# Minibinder variants against cytokinin riboside 5'-monophosphate phosphoribohydrolase

The target was cytokinin riboside 5'-monophosphate phosphoribohydrolase from Bacilli.

Target sequence: MKRIAVYCGASTGDSEVYINATKKLASWLVEHDLQLIYGGGGVGLMGILSDQVLSEGGKVHGVTTKQLVARGAESPRLKELSDLTVTDNMSARKAEMMNISNGCIALPGGIGTLEEITQAFSWARLGDNPNPCVFYNVNGYYDPLAEMFDKMTSEGFLTPEDRKKVLFSDSLDEIYKFMSTYVPPRVREYK

Starting minibinder: GSKPAAVLLKIFKIFLEMKEGAGRKIYEFKSKAGLSPKQFDIFLKHYRNAKKAFKAKGGTLSDAEIQKYVKKLAKELSAEGVSAADLEKFLN

In silico complex, binder last:
């Protein structure tokens, strides 16, 4: 496990706990010699994450789109990143982030963050993503979503086996163990 | 030589002692010094090791301790064609 995609919001949220957890995740990436793969944004938790990784001597790879570059939404530092990918659209951006990473983690974020991490998990169930998906459940932020995943399981829309293939945790030690020992879901054959 | 190491000692102290925004300054350093991706990876390797030691000692390192990292870094960057003058562009 060498490269981790991190999905997070363009804002910092209403509490310092999200900023502090983002810095802790950055330190965790550097401590484990993991490269950050992220959406290339310079604001919110994205900006804090990339700044902290670099401040600790870690490596950062940004993935952005032509549209985001054209609108000036990317970090002013994208030209200075050692590794930068510009894709044609948001679908290609999500695919590239997944393809070049060995796992993905969602920090707290909005709808875009949820779309990204749930697409990665959906692709894992189809055999298109061999990598672990984790929600870094800071301050219980993802508790309602974990309850919804449990509801999906109890109502028969998500198998218990597949439910075990996604982790909600506020423990970086647990997250590391889950991701480093991960076995992808078995892909079904349809006749 | 010792001139690149002296410049790098100053640069390391700036980044290690910054409470916030060190990542932004490291990017500025890469740009102002004109470092290639390979040269910047060399810098990051030695800086990362110094930062780990700095954190392990509760947020402090002596100049002598920092010098061990910057001497190795200066040698490797000089071998890649980075001069003291290149590095000094960040400090101006």

All structures and changes in binding described here came from computation, and none was measured.

## Binder helices 2 and 3

The first candidate carried R24K/L44A. On binder helix 2, Arg24 made a backbone hydrogen bond to target Asp51 and lay against the like-charged target Arg77. On helix 3, Leu44 rested on target Gly57. After R24K/L44A, the binder was predicted to bind more loosely than the starting design. It could not be placed reliably on the target, so contacts offered no explanation, and neither mutation could be singled out.

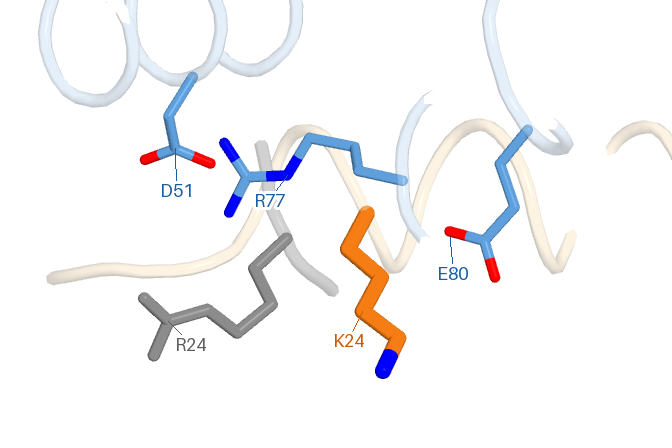
R24K near target Asp51, Arg77 and Glu80, with the old side chain in gray, the new one in orange and target residues in blue. These views use one predicted model apiece and draw its polar contacts as dashes; the discussion ignores those that don't recur across predictions.

K52F replaced a binder lysine that touched target Val30 and formed a salt bridge with target Asp33. The computed verdict on binding was unfavorable, and the pose was uncertain. Phenylalanine could in principle pack against a valine, but it cannot pair with a carboxylate, so losing the salt bridge was a plausible cause.

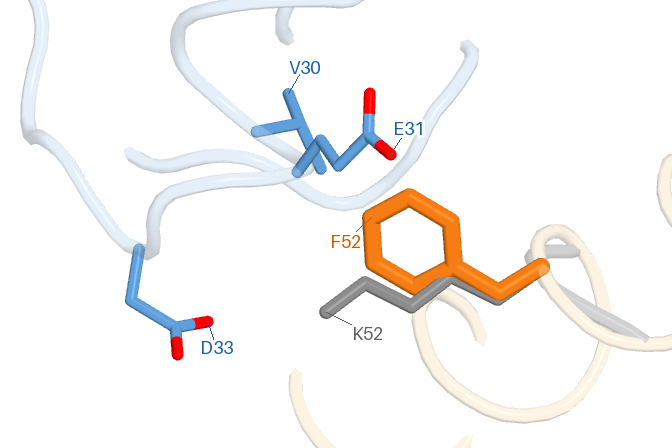
K52F overlaid on the earlier design's pose, with target Val30, Glu31 and Asp33.

I26N/L44K changed binder Ile26, which sat against target Leu54 and Ser55, and Leu44, which covered target Gly57. The pair was expected to render the binder less potent at binding than the starting design. No dependable pose emerged. Trading hydrophobic side chains for polar ones may have weakened the packing, although each mutation's share was unknown.

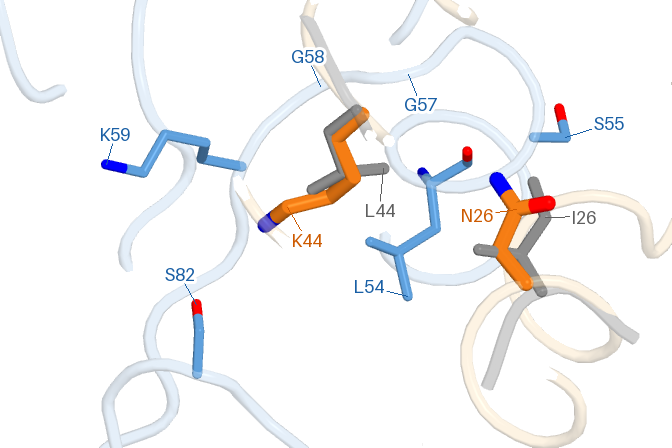
I26N/L44K overlaid on the earlier design's pose, near target Leu54, Ser55, Gly57 and Lys59.

K51G removed the side chain of binder Lys51, which lay along target Glu56. The modelled effect on binding was negative, and the binder's position was unresolved. Glycine offers no side chain for packing and tends to destabilize helices, and either property could have contributed.

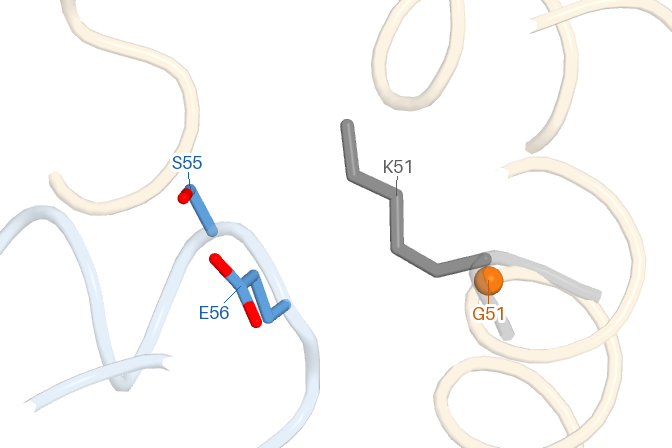
K51G beside target Ser55 and Glu56.

Y27R/Y47R exchanged two binder tyrosines for arginines. Tyr27 packed against target Arg77, Glu80 and Leu81, while Tyr47 hydrogen-bonded to the backbone of target Ser55 and covered Glu56 and Gly57. With Y27R/Y47R, predicted binding deteriorated, leaving the starting design as the best so far. There was no trustworthy pose to inspect. Lost aromatic packing and a new positive charge near target Arg77 were both possible reasons.

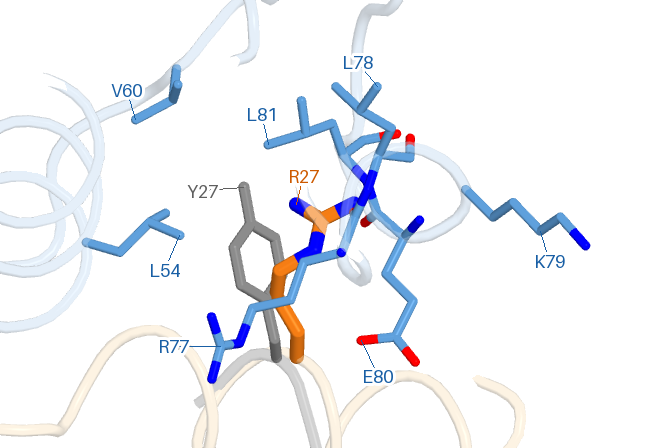
Y27R overlaid on the earlier design's pose, near target Leu54, Arg77, Glu80 and Leu81.

K51Y put an aromatic ring in place of binder Lys51, the residue lying along target Glu56. Where K51Y was made, predicted affinity climbed sharply, and this candidate became the best design so far. Tyr51 packed against the same glutamate. Elsewhere, binder Arg24 no longer held its charge close to target Arg77, while binder Lys30 lost its packing with target Glu80 and binder Lys55 its salt bridge with target Glu56. Taken with the glycine result, this suggested that position 51 rewarded a broad packing surface, which a rigid ring supplies better than a flexible lysine.

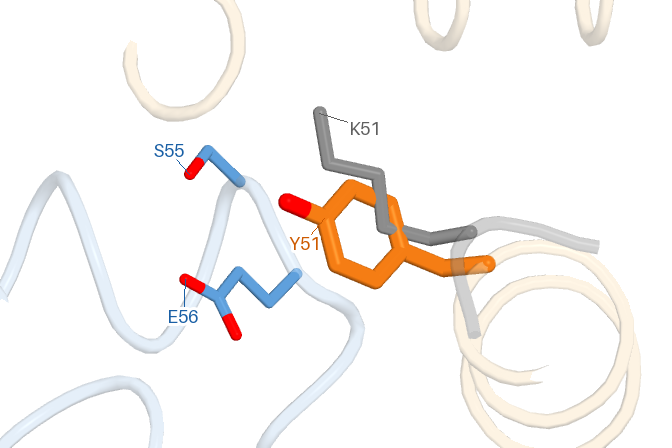
K51Y beside target Ser55 and Glu56.

## Around the target's Gly57 loop and Lys59

L44G/K52I was built on the K51Y design, in which binder Leu44 touched target Leu54 and Gly57, and binder Lys52 paired with target Asp33. After these mutations, the binder was predicted to bind far more loosely, and its placement became unreliable. Like phenylalanine, isoleucine at 52 could not make the salt bridge, while glycine at 44 may have cost both packing and helix stability. The two effects could not be separated.

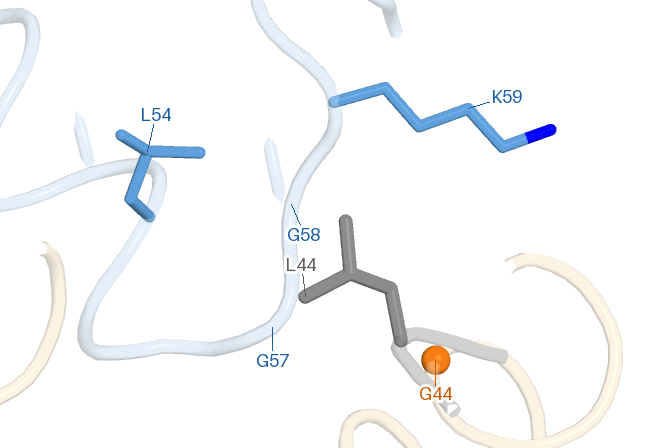
L44G with target Leu54, Gly57, Gly58 and Lys59.

D41Q neutralized binder Asp41, the salt-bridge partner of target Lys59. For this mutation, the computed binding verdict was strongly unfavorable. Gln41 still touched Lys59, and it both packed against and hydrogen-bonded to target Ser82. The like charges of binder Arg24 and target Arg77 also drew close again. The new neutral contacts apparently could not replace the charge pair.

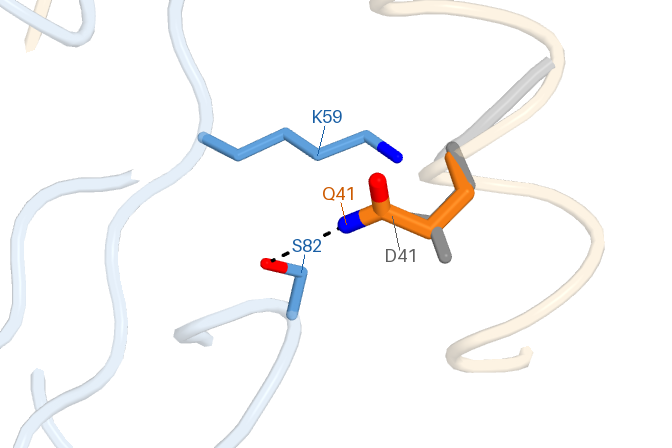
D41Q with target Lys59 and Ser82.

Y27V/L44Q altered both helices. Binder Tyr27 lay against target Leu54, Arg77, Glu80 and Leu81, and binder Leu44 against target Leu54 and Gly57. The pair was expected to make the binder far more potent at binding than the best design so far, and both mutations were carried forward with K51Y. Val27 kept the contacts with Arg77, Glu80 and Leu81 but gave up Leu54, and Gln44 hydrogen-bonded to the backbone of target Gly58. Binder Arg24 again brought its charge near target Arg77, so that proximity seemed tolerable. A compact hydrophobic group may have suited position 27, and a long amide may have suited the loop's backbone, but neither mutation was tested alone.

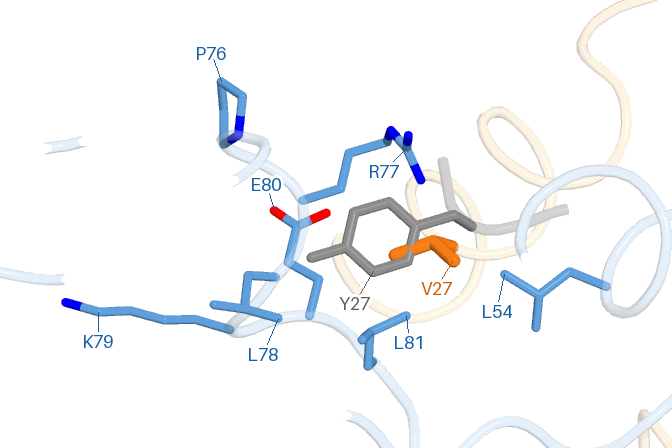
Y27V near target Leu54, Arg77, Glu80 and Leu81.

## Near target Asp83, Ser55 and Lys23

P37K replaced Pro37 of binder helix 3, which only grazed target Ser82. Its predicted effect on binding was positive, and it joined the best design so far. Lys37 formed a salt bridge with target Asp83, and binder Lys52 gained a hydrogen bond to the backbone of target Glu31. The long, positive side chain probably helped by reaching an acidic group that proline could not engage.

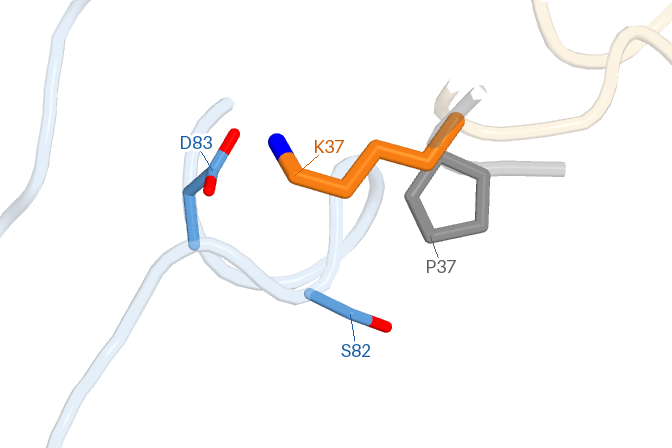
P37K with target Ser82 and Asp83.

A22F enlarged Ala22 of binder helix 2, which rested on target Ser55. With A22F, modelled binding deteriorated relative to the best design so far. Phe22 still touched Ser55, and both it and binder Gly23 made backbone hydrogen bonds to target Asp51 and Ser55, but binder Ile26 lost its contact with Ser55. The bulky ring may have shifted the helix out of a closer fit, at a cost the added hydrogen bonds did not repay.

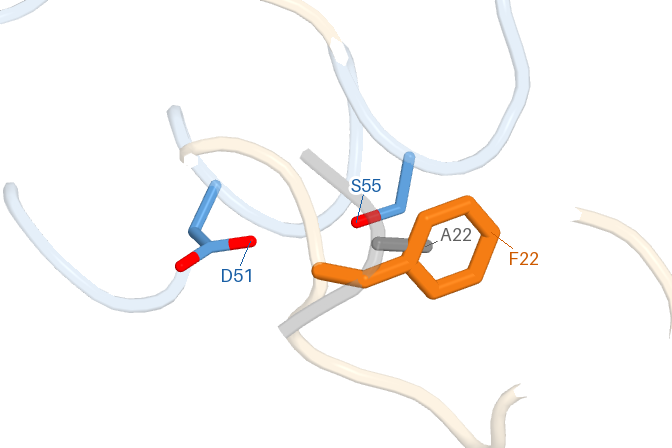
A22F with target Asp51 and Ser55.

E20W/Q44S changed Glu20, a binder loop residue that brushed target Lys23, and Gln44, which bonded to the backbone of target Gly58. Where these mutations were made, predicted affinity slipped. Trp20 found no stable contact with the target, and Ser44 scarcely reached target Gly57. Serine was probably too short to keep the glutamine's hydrogen bond, although a cost from the tryptophan could not be excluded.

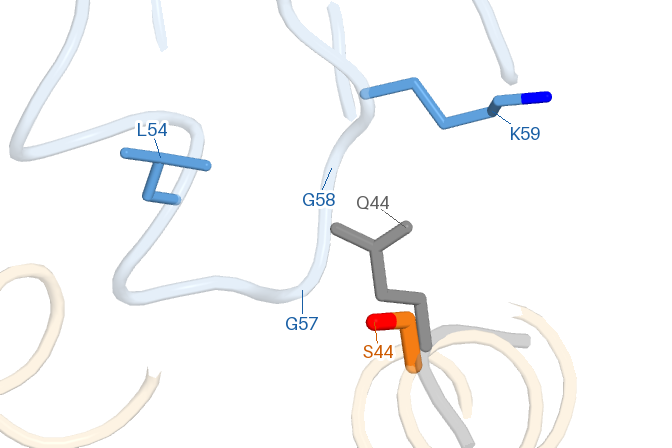
Q44S with target Leu54, Gly57, Gly58 and Lys59.

## Binder helix 3 against the target backbone

F40N/Y47L replaced two binder aromatics. Phe40 leaned on target Leu81, and Tyr47 bonded to the backbone of target Ser55 while covering Glu56 and Gly57. After F40N/Y47L, the binder was expected to bind much more loosely, and no convincing pose was found. Asparagine is a poor partner for a leucine side chain, and leucine lacks tyrosine's hydroxyl and flat ring, so either mutation could have been responsible.

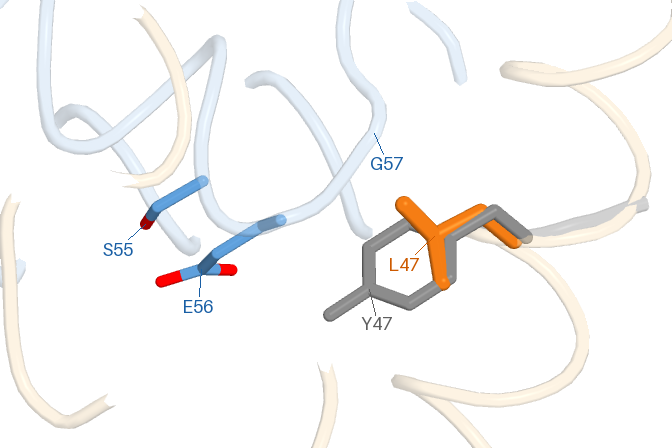
Y47L overlaid on the earlier design's pose, with target Ser55, Glu56 and Gly57.

R48Y replaced binder Arg48, which touched target Val30 and Gly57, formed a salt bridge with Asp33 and hydrogen-bonded to the Gly57 backbone. The predicted verdict on binding was decidedly unfavorable. Tyr48 kept the packing but neither polar interaction. Binder Gly21, Gly23 and Arg24 gained backbone hydrogen bonds to target Asp51, while binder Arg24, Ile26 and Tyr47 came away from target Arg77, Ser55 and Glu56, respectively. Position 48 therefore seemed to need arginine's charge and hydrogen-bond donors as well as its bulk.

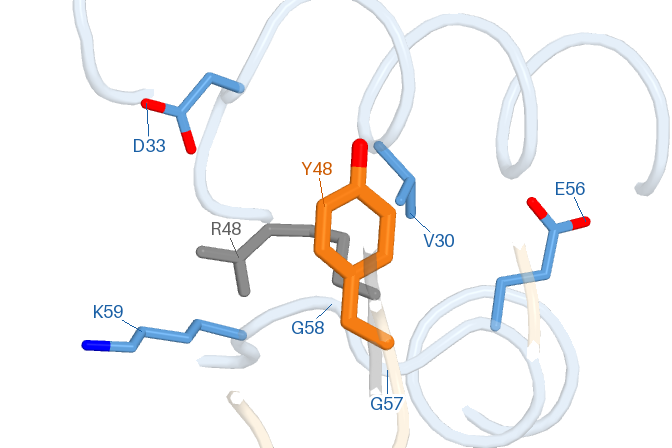
R48Y near target Val30, Asp33 and Gly57.

Y47R, this time alone, changed the binder tyrosine that bonded to the backbone of target Ser55 and lay over Glu56 and Gly57. It was predicted to render the binder far less potent at binding than the best design so far. Arg47 hydrogen-bonded to the backbones of target Leu54 and Ser55 but lost the ring's packing. New hydrogen bonds also linked binder Gly23 and Arg24 to target Asp51, and binder Gln44 to target Leu54. However, binder Val27, Lys30 and Phe40 all lost contact with target Leu81. The tyrosine probably helped seat the whole binder, a reading consistent with both earlier candidates that removed it.

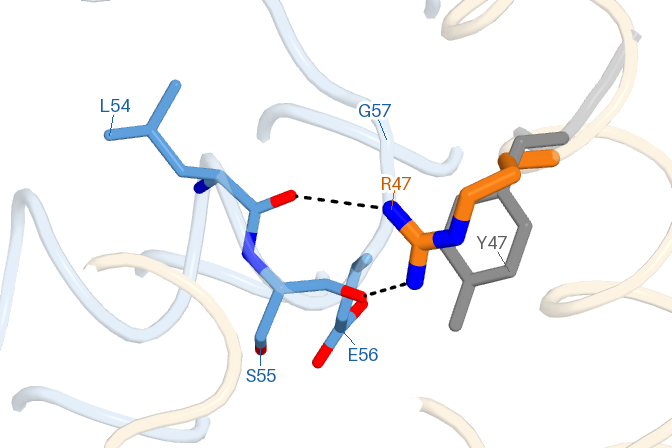
Y47R with target Leu54, Ser55, Glu56 and Gly57.

## The interface as a whole

The best design overall carried Y27V/P37K/L44Q/K51Y. It was predicted to bind far better than the starting design, and its interface was modelled with confidence.

Final sequence: GSKPAAVLLKIFKIFLEMKEGAGRKIVEFKSKAGLSKKQFDIFQKHYRNAYKAFKAKGGTLSDAEIQKYVKKLAKELSAEGVSAADLEKFLN

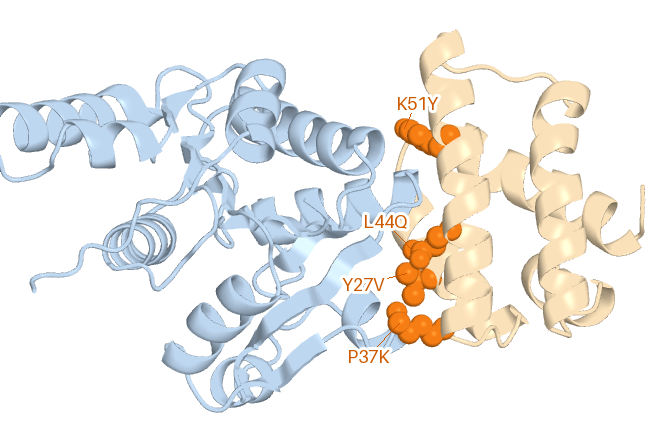
The final complex, with the target in pale blue, the binder in pale orange and side chains that differ from the start as orange spheres.

The predictions favored a binder whose helix 3 matched the target from Ser55 to Gly58, where the glycines leave backbone accessible. Tyrosines at binder positions 47 and 51 supplied flat packing surfaces, while Gln44, Tyr47 and Arg48 hydrogen-bonded to the target backbone. Complementary charges flanked this patch: binder Lys37 with target Asp83, binder Asp41 with target Lys59, and binder Arg48 and Lys52 with target Asp33.

On helix 2, the favored design had nonpolar side chains of modest size, with Ala22 and Ile26 against target Ser55, and Val27 joining Phe40 of helix 3 at target Leu81. The evidence for binder positions 26, 27, 40 and 44 came only from paired mutations and was less certain.

The predictions argued against removing the charges at binder positions 41, 48 and 52, replacing Tyr47, putting glycine at 51 or placing a bulky ring at 22. They also disfavored variants that gained hydrogen bonds at the expense of these salt bridges or of the packing around target Ser55 and Leu81.